# Fitting a minibinder to a bacterial DUF86 protein

How do you bind a surface where greasy side chains lie among charges and loop backbone? Covering nonpolar groups is usually favorable, but a polar group that loses its water needs a new partner. That is the problem posed by our target, a bacterial DUF86 domain-containing protein, and we approach it with a 74-residue minibinder.

Target sequence: MRSEITDLALRDILHHIDLATEFVANTDLVVFKNDLRTLYAVTRCLEIISEASRRVANDVKIRHPSIGWRQIAAAGNVYRHDYEDVAAQMVWDTVHRALPALRAAVSRELADKLQSPVPPHTHRGTPPPPVDG

Starting binder sequence: DEIKRLFKELMKHPERVLEIGDKLEKLIEELEREPAGSESERERRRADRGYYNASMWAYGNTPEAQAAARARRQ

Predicted complex (target, then binder):
Amino acid sequence: MRSEITDLALRDILHHIDLATEFVANTDLVVFKNDLRTLYAVTRCLEIISEASRRVANDVKIRHPSIGWRQIAAAGNVYRHDYEDVAAQMVWDTVHRALPALRAAVSRELADKLQSPVPPHTHRGTPPPPVDG
Amino acid sequence: DEIKRLFKELMKHPERVLEIGDKLEKLIEELEREPAGSESERERRRADRGYYNASMWAYGNTPEAQAAARARRQ
């Protein structure tokens, strides 16, 4: 049985992956490197993902061994330490190269929650079709 | 410095992540074995370790990197 702490952490991860992805959807690397506002927003998403990954239970992590859970947790707030354009390039590459696999793992874990008798929402209503996607 | 150069090289050549990552890890471990004399030196070491882990997250778990590692084995 997955704990409430793990459930909230998985939702935080998914939410911030989707935010980070959307923040860069209409830009390219050259523009991104010069857009400090967007860079800080995406960086904050990665920090939240890193922190939330530390709250995910180990049994979830064991089910997804291709995810570098240790690397994610240890990345932390490193992106605050700028030197040259290393941070911006690495943030960009993390969003495009690493977040999709993490999203797939987190989405699968949250979909398994839907078979639980204890719902995470009170509602409703409309079935959640975005949960599939 | 050499650690920064290796991070930049990795970003230009992500297919070499296993080779470059090994060099980075060795250099970072060597520096961590020395006593840190100042807070700025400790902060730099934390940044180096953090960037190493972030780079392995960004480049080290992709199918391309895993295929390159398999291709180098005998």
């Amino acid at each position: 049985m997955r704990s409430e702490i793990t459930d909230l952490a998985l939702r935080d991860i998914l939410h911030h992956i989707d935010l980070a992805t959307e923040f860069v959807a209409n830009t390219d690397l050259v523009v991104f490197k010069n857009d400090l506002r967007t860079l800080y927003a995406v960086t904050r998403c990665l920090e939240i993902i890193s922190e939330a990954s530390r709250r995910v239970a180990n049994d979830v992590k064991i089910r997804h061994p291709s995810i570098g859970w240790r690397q994610i947790a240890a990345a932390g707030n490193v992106y605050r330490h700028d030197y040259e354009d290393v941070a911006a390039q690495m943030v960009w590459d993390t969003v495009h190269r690493a977040l999709p696999a993490l999203r797939a793992a987190v989405s699968r874990e949250l979909a398994d929650k839907l078979q639980s008798p204890v719902p995470p929402h009170t509602h409703r209503g409309t079935p959640p079709p975005p949960v599939d996607g | 410095d050499e650690i920064k150069r290796l991070f930049k090289e990795l970003m230009k050549h992500p297919e070499r992540v296993l080779e470059i990552g090994d060099k980075l890890e060795k250099l970072i471990e060597e520096l961590e074995r020395e006593p840190a004399g100042s807070e700025s030196e400790r902060e730099r070491r934390r940044a180096d370790r953090g960037y190493y882990n972030a780079s392995m997250w960004a480049y080290g778990n992709t199918p391309e990197a895993q295929a390159a590692a398999r291709a180098r084995r005998q």

All structures and binding effects here are computed, not measured, and may be mistaken.

At the start, the binder's first helix lies against target Tyr83, Glu84, Val86, Gln89 and Met90. Its third helix supplies most other contacts, including Tyr51 beside target Tyr83 and Met90, and Trp57 among target Ile49, Ile72, Thr94 and Leu99. Substitutions always refer to the binder, and each mutant is compared with the parent sequence, meaning the best design up to that point.

## Asp48Leu and Gly50Ala

What happens when Asp48Leu and Gly50Ala make the third helix more hydrophobic? The mutant comes out behind in the prediction. Ala50 settles against target Val78, which glycine only grazed, but Leu48 gives up the aspartate's faint contact with target Tyr83 and finds no lasting partner. Leaving a leucine uncovered may be the cost, though the two effects cannot be separated.

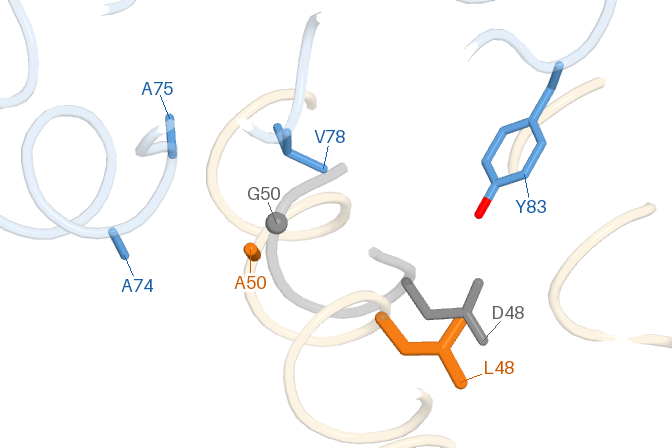
Gly50Ala and Asp48Leu near target Ala74, Ala75, Val78 and Tyr83, with old side chains gray, new ones orange and target residues blue. Each close-up shows one of several predicted models, with close polar atoms joined by dashes; a bond that most other predictions lack is treated as absent in the text.

## Phe7Thr, Tyr51Leu and Ala58Met

How does the complex respond to Phe7Thr, Tyr51Leu and Ala58Met? The predicted effect is strongly negative, and the binder can no longer be placed reliably. Tyr51 had touched target Val78, Tyr83, Val86, Ala87 and Met90 and hydrogen-bonded to the His81 backbone. Leucine cannot make that side-chain bond, but removing the first-helix ring or enlarging Ala58 beside target Thr94 could also matter.

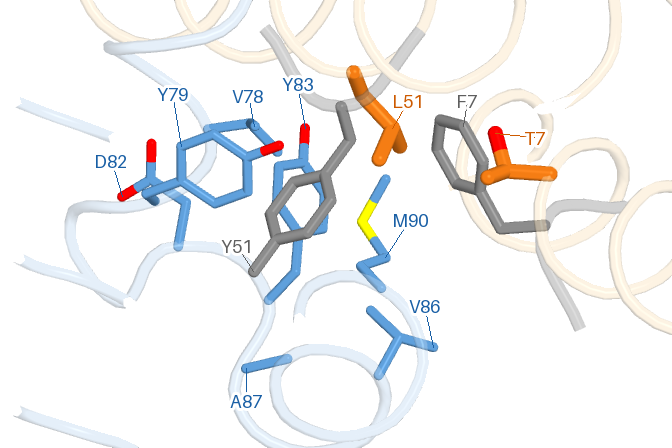
Tyr51Leu and Phe7Thr, with target Val78, Tyr83, Val86 and Met90.

## Ala47Gln, Asp48Glu and Ala54Pro

What do you expect from Ala47Gln, Asp48Glu and Ala54Pro, all in the third helix? They are predicted to destabilize the complex severely, leaving no trustworthy arrangement to inspect. Binder positions 47 and 48 had only brushed the target, while Ala54 rested on target Tyr79. Proline is the natural suspect, since it lacks the amide hydrogen a helix needs.

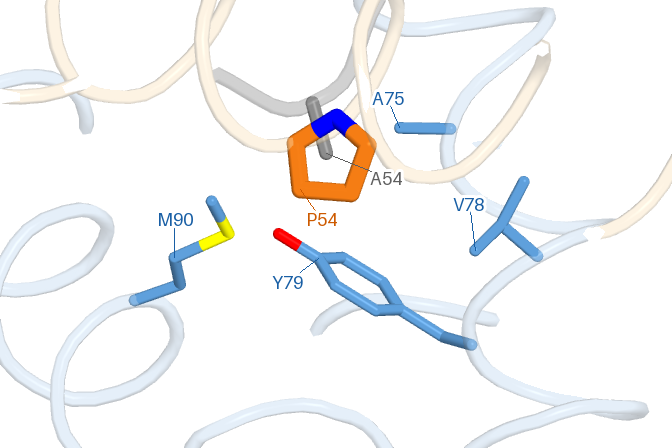
Ala54Pro, with target Ala75, Val78, Tyr79 and Met90.

## Lys4Met and Ala54Leu

What do Lys4Met and Ala54Leu do together? They are expected to enhance affinity, and this mutant becomes the parent sequence. Leu54 reaches target Met90 and Thr94, where alanine had touched Tyr79. Met4 trades a salt bridge with target Glu84 for contact with Val86, and binder Phe7 closes onto target Val86 and Met90.

Binder Lys8 also loses its bridge to target Glu84, and binder Tyr51 its bond to target His81. Better nonpolar packing plausibly outweighs these losses, although neither substitution can take sole credit.

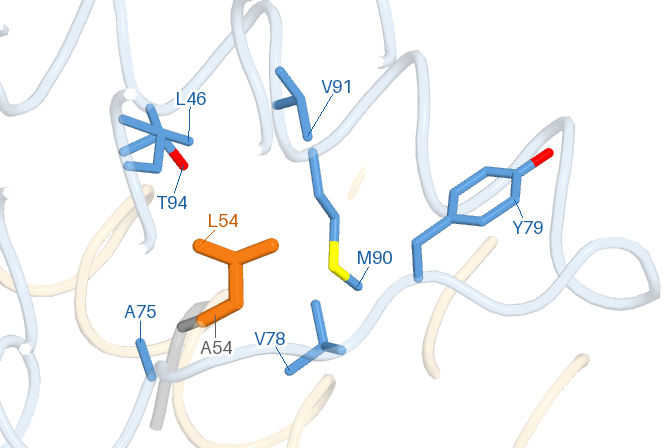
Ala54Leu, with target Val78, Tyr79, Met90 and Thr94.

## Met4Val, Met11Leu and Tyr51Arg

Where do Met4Val, Met11Leu and Tyr51Arg take us? The modelled interaction is essentially unchanged, so the parent sequence stays. Val4 falls away from the target, while Leu11 keeps methionine's contacts with target Val86, Gln89 and Met90. Arg51 exchanges the tyrosine's broad packing for a salt bridge with target Asp82, which may compensate for the missing ring.

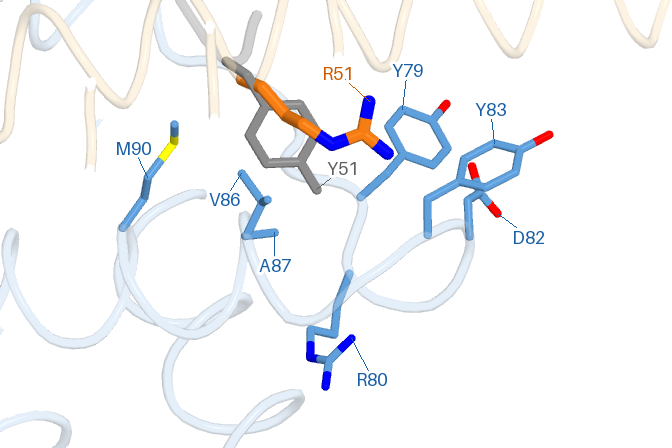
Tyr51Arg, with target Tyr79, Asp82, Tyr83 and Met90.

## Ala58Arg

What does Ala58Arg do on its own? The modelled interaction gets weaker. Alanine sat against target Thr94, whereas arginine lies along Asp93 and Arg97, bringing two positive charges together. Binder Trp57 loses target Ile49, and binder Tyr59 stops packing against target Asp93. Repulsion may contribute, and so may the bulk that seems to disturb these neighbors.

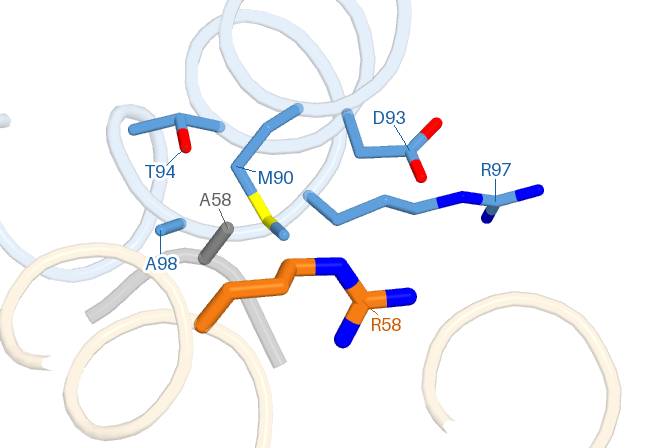
Ala58Arg, with target Asp93, Thr94 and Arg97.

## Pro14Arg and Leu54Phe

How do Pro14Arg and Leu54Phe fare? This mutant falls far behind in the prediction. Phe54 adds target Leu46, Ala75, Val78 and Val91 to the leucine's partners, but binder Phe7 loses target Val86 and Met90. In the binder's loop, Arg14 puts a like charge beside target Arg97, where proline had rested. Crowding or repulsion could be responsible, so touching more residues is no guarantee of a better fit.

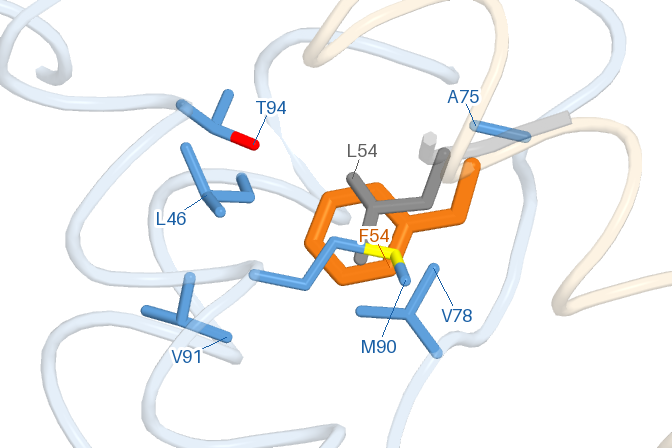
Leu54Phe, with target Leu46, Ala75, Val78, Met90, Val91 and Thr94.

## Ile20Leu, Arg45Val and Gly50Ser

What follows from Ile20Leu, Arg45Val and Gly50Ser? The predicted effect is positive, and all three pass into the parent sequence. Binder positions 20 and 45 make no persistent contact with the target, before or after. Ser50, unlike glycine, lies against target Tyr79 and hydrogen-bonds to the backbone of Asn77 and Tyr79.

A small hydroxyl can satisfy loop backbone in a way that the earlier alanine's methyl could not. That is the likeliest explanation, though the other substitutions might act through the binder's fold.

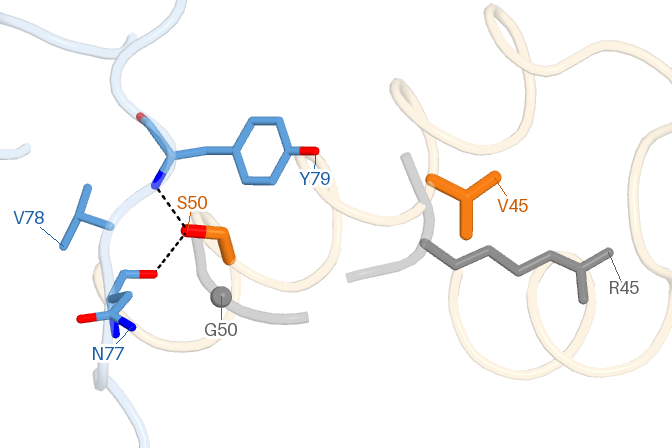
Gly50Ser and Arg45Val, with target Asn77, Val78 and Tyr79.

## Met4Ile and Ala58Glu

What is the result of pairing Met4Ile with Ala58Glu? The pair is expected to reduce affinity sharply. Glu58 leaves target Thr94 and forms a salt bridge with Arg97, but binder Pro14 and Tyr59 both lose that arginine, and Ile4 loses target Val86. With both charges faring poorly at binder position 58, size may matter more than sign, although Ile4 clouds the comparison.

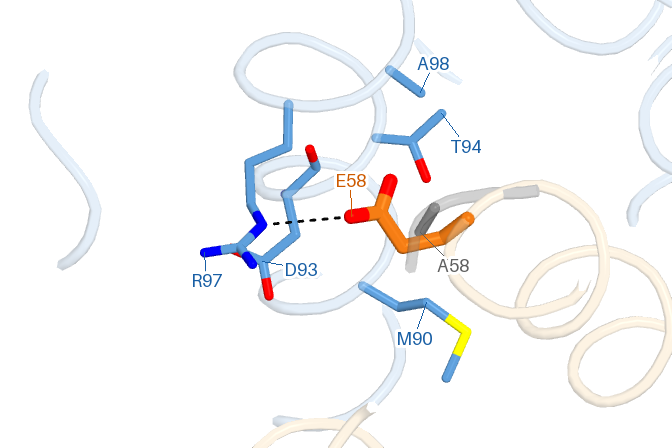
Ala58Glu, with target Asp93, Thr94 and Arg97.

## Arg44Phe

What changes with Arg44Phe? The substitution is predicted to destabilize the complex. Arg44 lay against target Tyr83, but phenylalanine meets Arg80 instead. Binder Asp48 gains a salt bridge to target Arg80, while binder Met4, Pro14 and Ala47 each lose a contact. The binder seems to shift, giving up more than it gains.

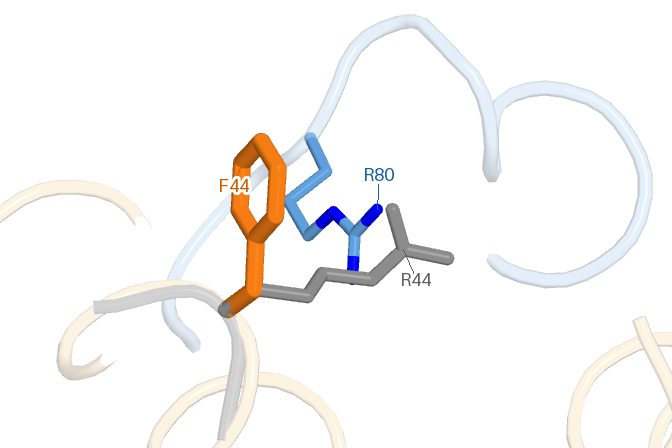
Arg44Phe beside target Arg80, with the old binder superimposed on the new pose.

## Asn61Gly

And Asn61Gly, at the end of the third helix? This mutant comes out ahead in the prediction and is adopted as the parent sequence. Both residues only skim target Ser66 and Gly68, and glycine also grazes Gln71, so local contacts explain little.

Farther off, binder Tyr51 gains target Val86 and a bond to the Tyr83 backbone, and binder Asn53 gains target Ala75, although some other contacts lapse. Glycine adopts backbone angles that strain most residues, so it may let the helix end turn and settle more comfortably.

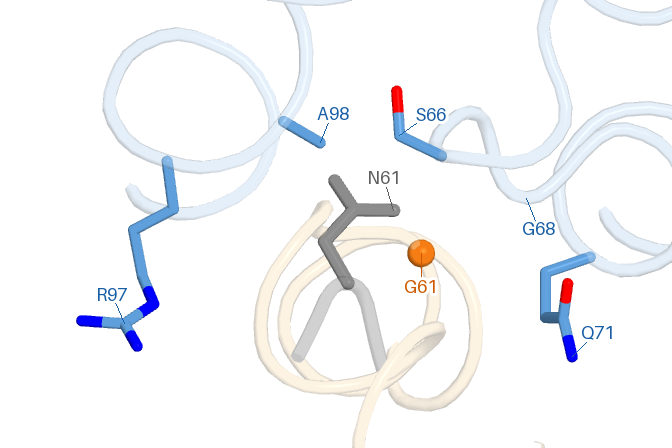
Asn61Gly, with target Ser66, Gly68 and Gln71.

## Ser55Tyr

How does Ser55Tyr affect the complex? The modelled interaction gets much weaker. Tyrosine touches target Met90 just as serine did, with no new partner. Some binder residues gain contacts, but Met4, Pro14 and Arg44 lose target Val86, Arg97 and Tyr83, respectively. The ring probably needs more room than this position offers.

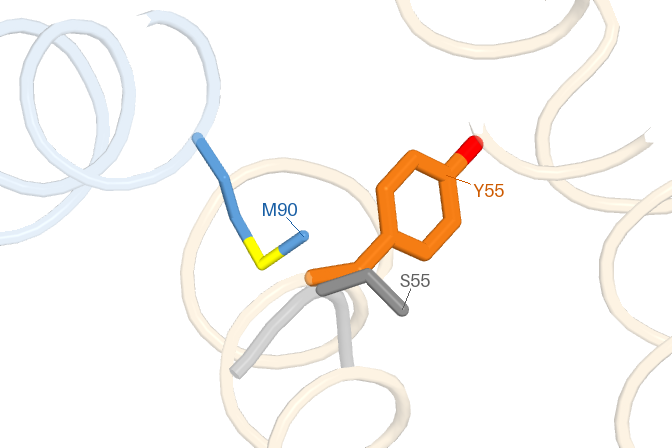
Ser55Tyr beside target Met90.

## Tyr51Val

What about Tyr51Val? It is predicted to destabilize the complex greatly. Valine keeps target Tyr83 and Met90 but loses Tyr79, Val86, Ala87 and the backbone bonds to His81 and Tyr83. This fits the earlier leucine and arginine mutants: the position seems to need reach and a polar tip, which tyrosine and arginine both have.

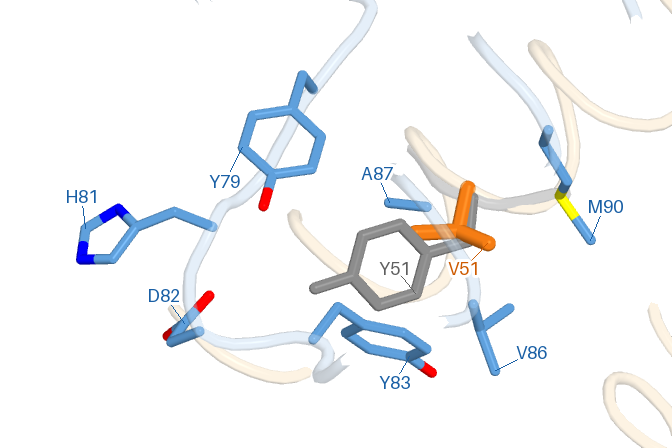
Tyr51Val, with target Tyr79, His81, Tyr83, Val86, Ala87 and Met90.

## Asn53Thr and Gln66Met

What comes of Asn53Thr with Gln66Met? The predicted effect is large and negative. Thr53 touches target Gln71 and Ala74 but loses the asparagine's bond to the Ala74 backbone. In the fourth helix, binder Gln66 had bonded to target Gln71 and lain along Ser66, Ile67 and Gly68, and methionine retains none of this. Either lost amide could account for the decline.

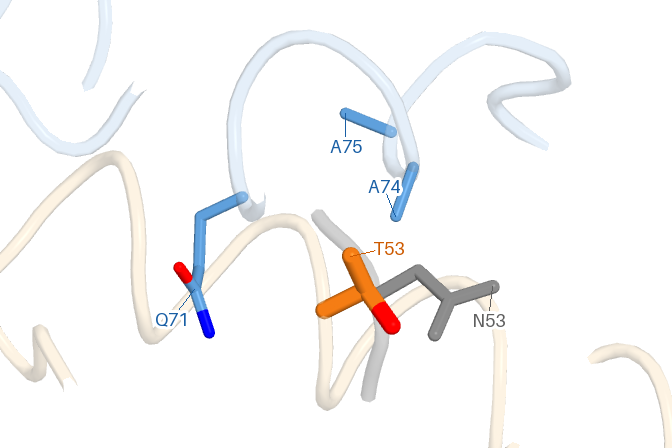
Asn53Thr, with target Gln71, Ala74 and Ala75.

## Met4Leu, Met11Leu and Val45Arg

How do Met4Leu, Met11Leu and Val45Arg compare with the parent sequence? They are expected to reduce affinity. Leu4 moves from target Val86 to Tyr83, Leu11 adds target Met90, and binder position 45 stays clear of the target. Binder Pro14 and Thr62 lose target Arg97, and binder Tyr51 loses its bond to the target's Tyr83 backbone. These scattered changes point to no single cause.

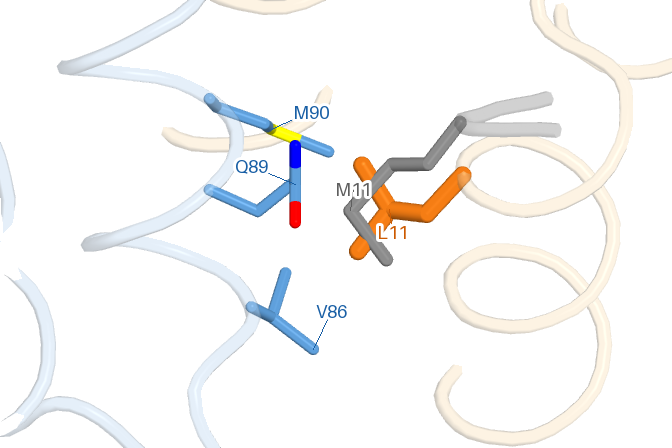
Met11Leu, with target Val86, Gln89 and Met90.

## Ser55Met and Pro63Ala

What do Ser55Met and Pro63Ala bring? The mutant comes out a long way behind in the prediction. Met55, like tyrosine before it, finds only target Met90, again suggesting limited room. Ala63 loses the proline's contacts with target Ser66 and Ala101, so the fourth helix may share the blame.

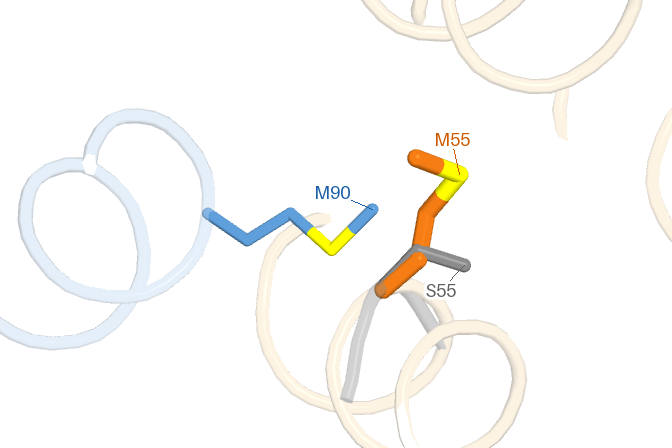
Ser55Met beside target Met90.

## Leu54Ser and Ala58Gln

What would you expect of Leu54Ser with Ala58Gln? The modelled interaction becomes far weaker, and no dependable binding geometry emerges. Leu54 had covered target Val78 and Met90, a poor setting for a small polar serine. Glutamine adds bulk where Ala58 fitted against target Asp93 and Thr94. Both are plausible causes.

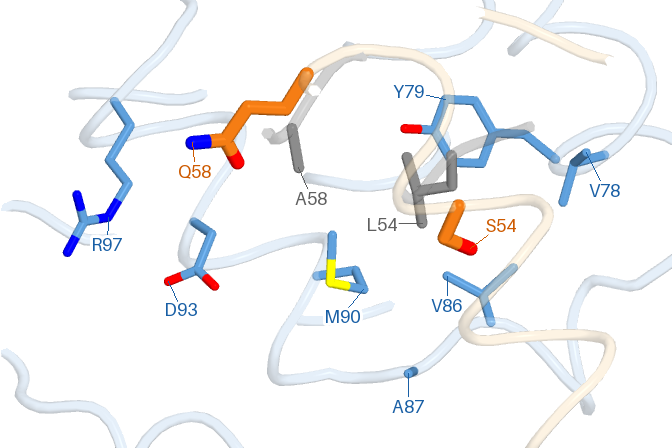
Ala58Gln and Leu54Ser, with target Val78, Met90, Asp93 and Arg97.

## What this target wants from a binder

The best design is the Asn61Gly mutant, which also carries Lys4Met, Ile20Leu, Arg45Val, Gly50Ser and Ala54Leu. It comes out far ahead of the starting binder in the prediction, and its interface is modelled with confidence.

Final binder sequence: DEIMRLFKELMKHPERVLELGDKLEKLIEELEREPAGSESERERVRADRSYYNLSMWAYGGTPEAQAAARARRQ

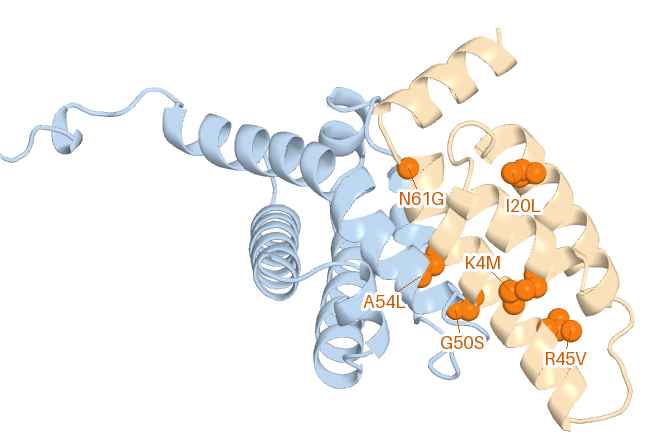
The final complex, with the target pale blue, the binder pale orange and side chains that differ from the start as orange spheres.

The predictions favor a well-fitted hydrophobic center on the binder's third helix. Leu54 covers target Val78 and Met90, and Trp57, never varied here, sits among target Leu46, Ile49, Ile72 and Leu99. From the first helix, binder Met4, Phe7 and Met11 add nonpolar cover over target Val86 and Met90.

Around that center, they favor polar groups that reach the target's backbone: a small hydroxyl at binder position 50, an amide at 53, and tyrosine at 51, where arginine is a possible alternative. They also favor keeping binder Arg44 against target Tyr83, Pro63 and Gln66 against the target loop around Ser66, small residues at binder positions 55 and 58, and glycine at 61.

The predictions argue against bulk at binder positions 55 and 58 and a short aliphatic side chain at 51. More tentatively, since other substitutions came with them, they disfavor proline, serine or phenylalanine at binder position 54 and extra positive charge beside target Arg97. Above all, they favor side chains that fit without dislodging the contacts their neighbors already make.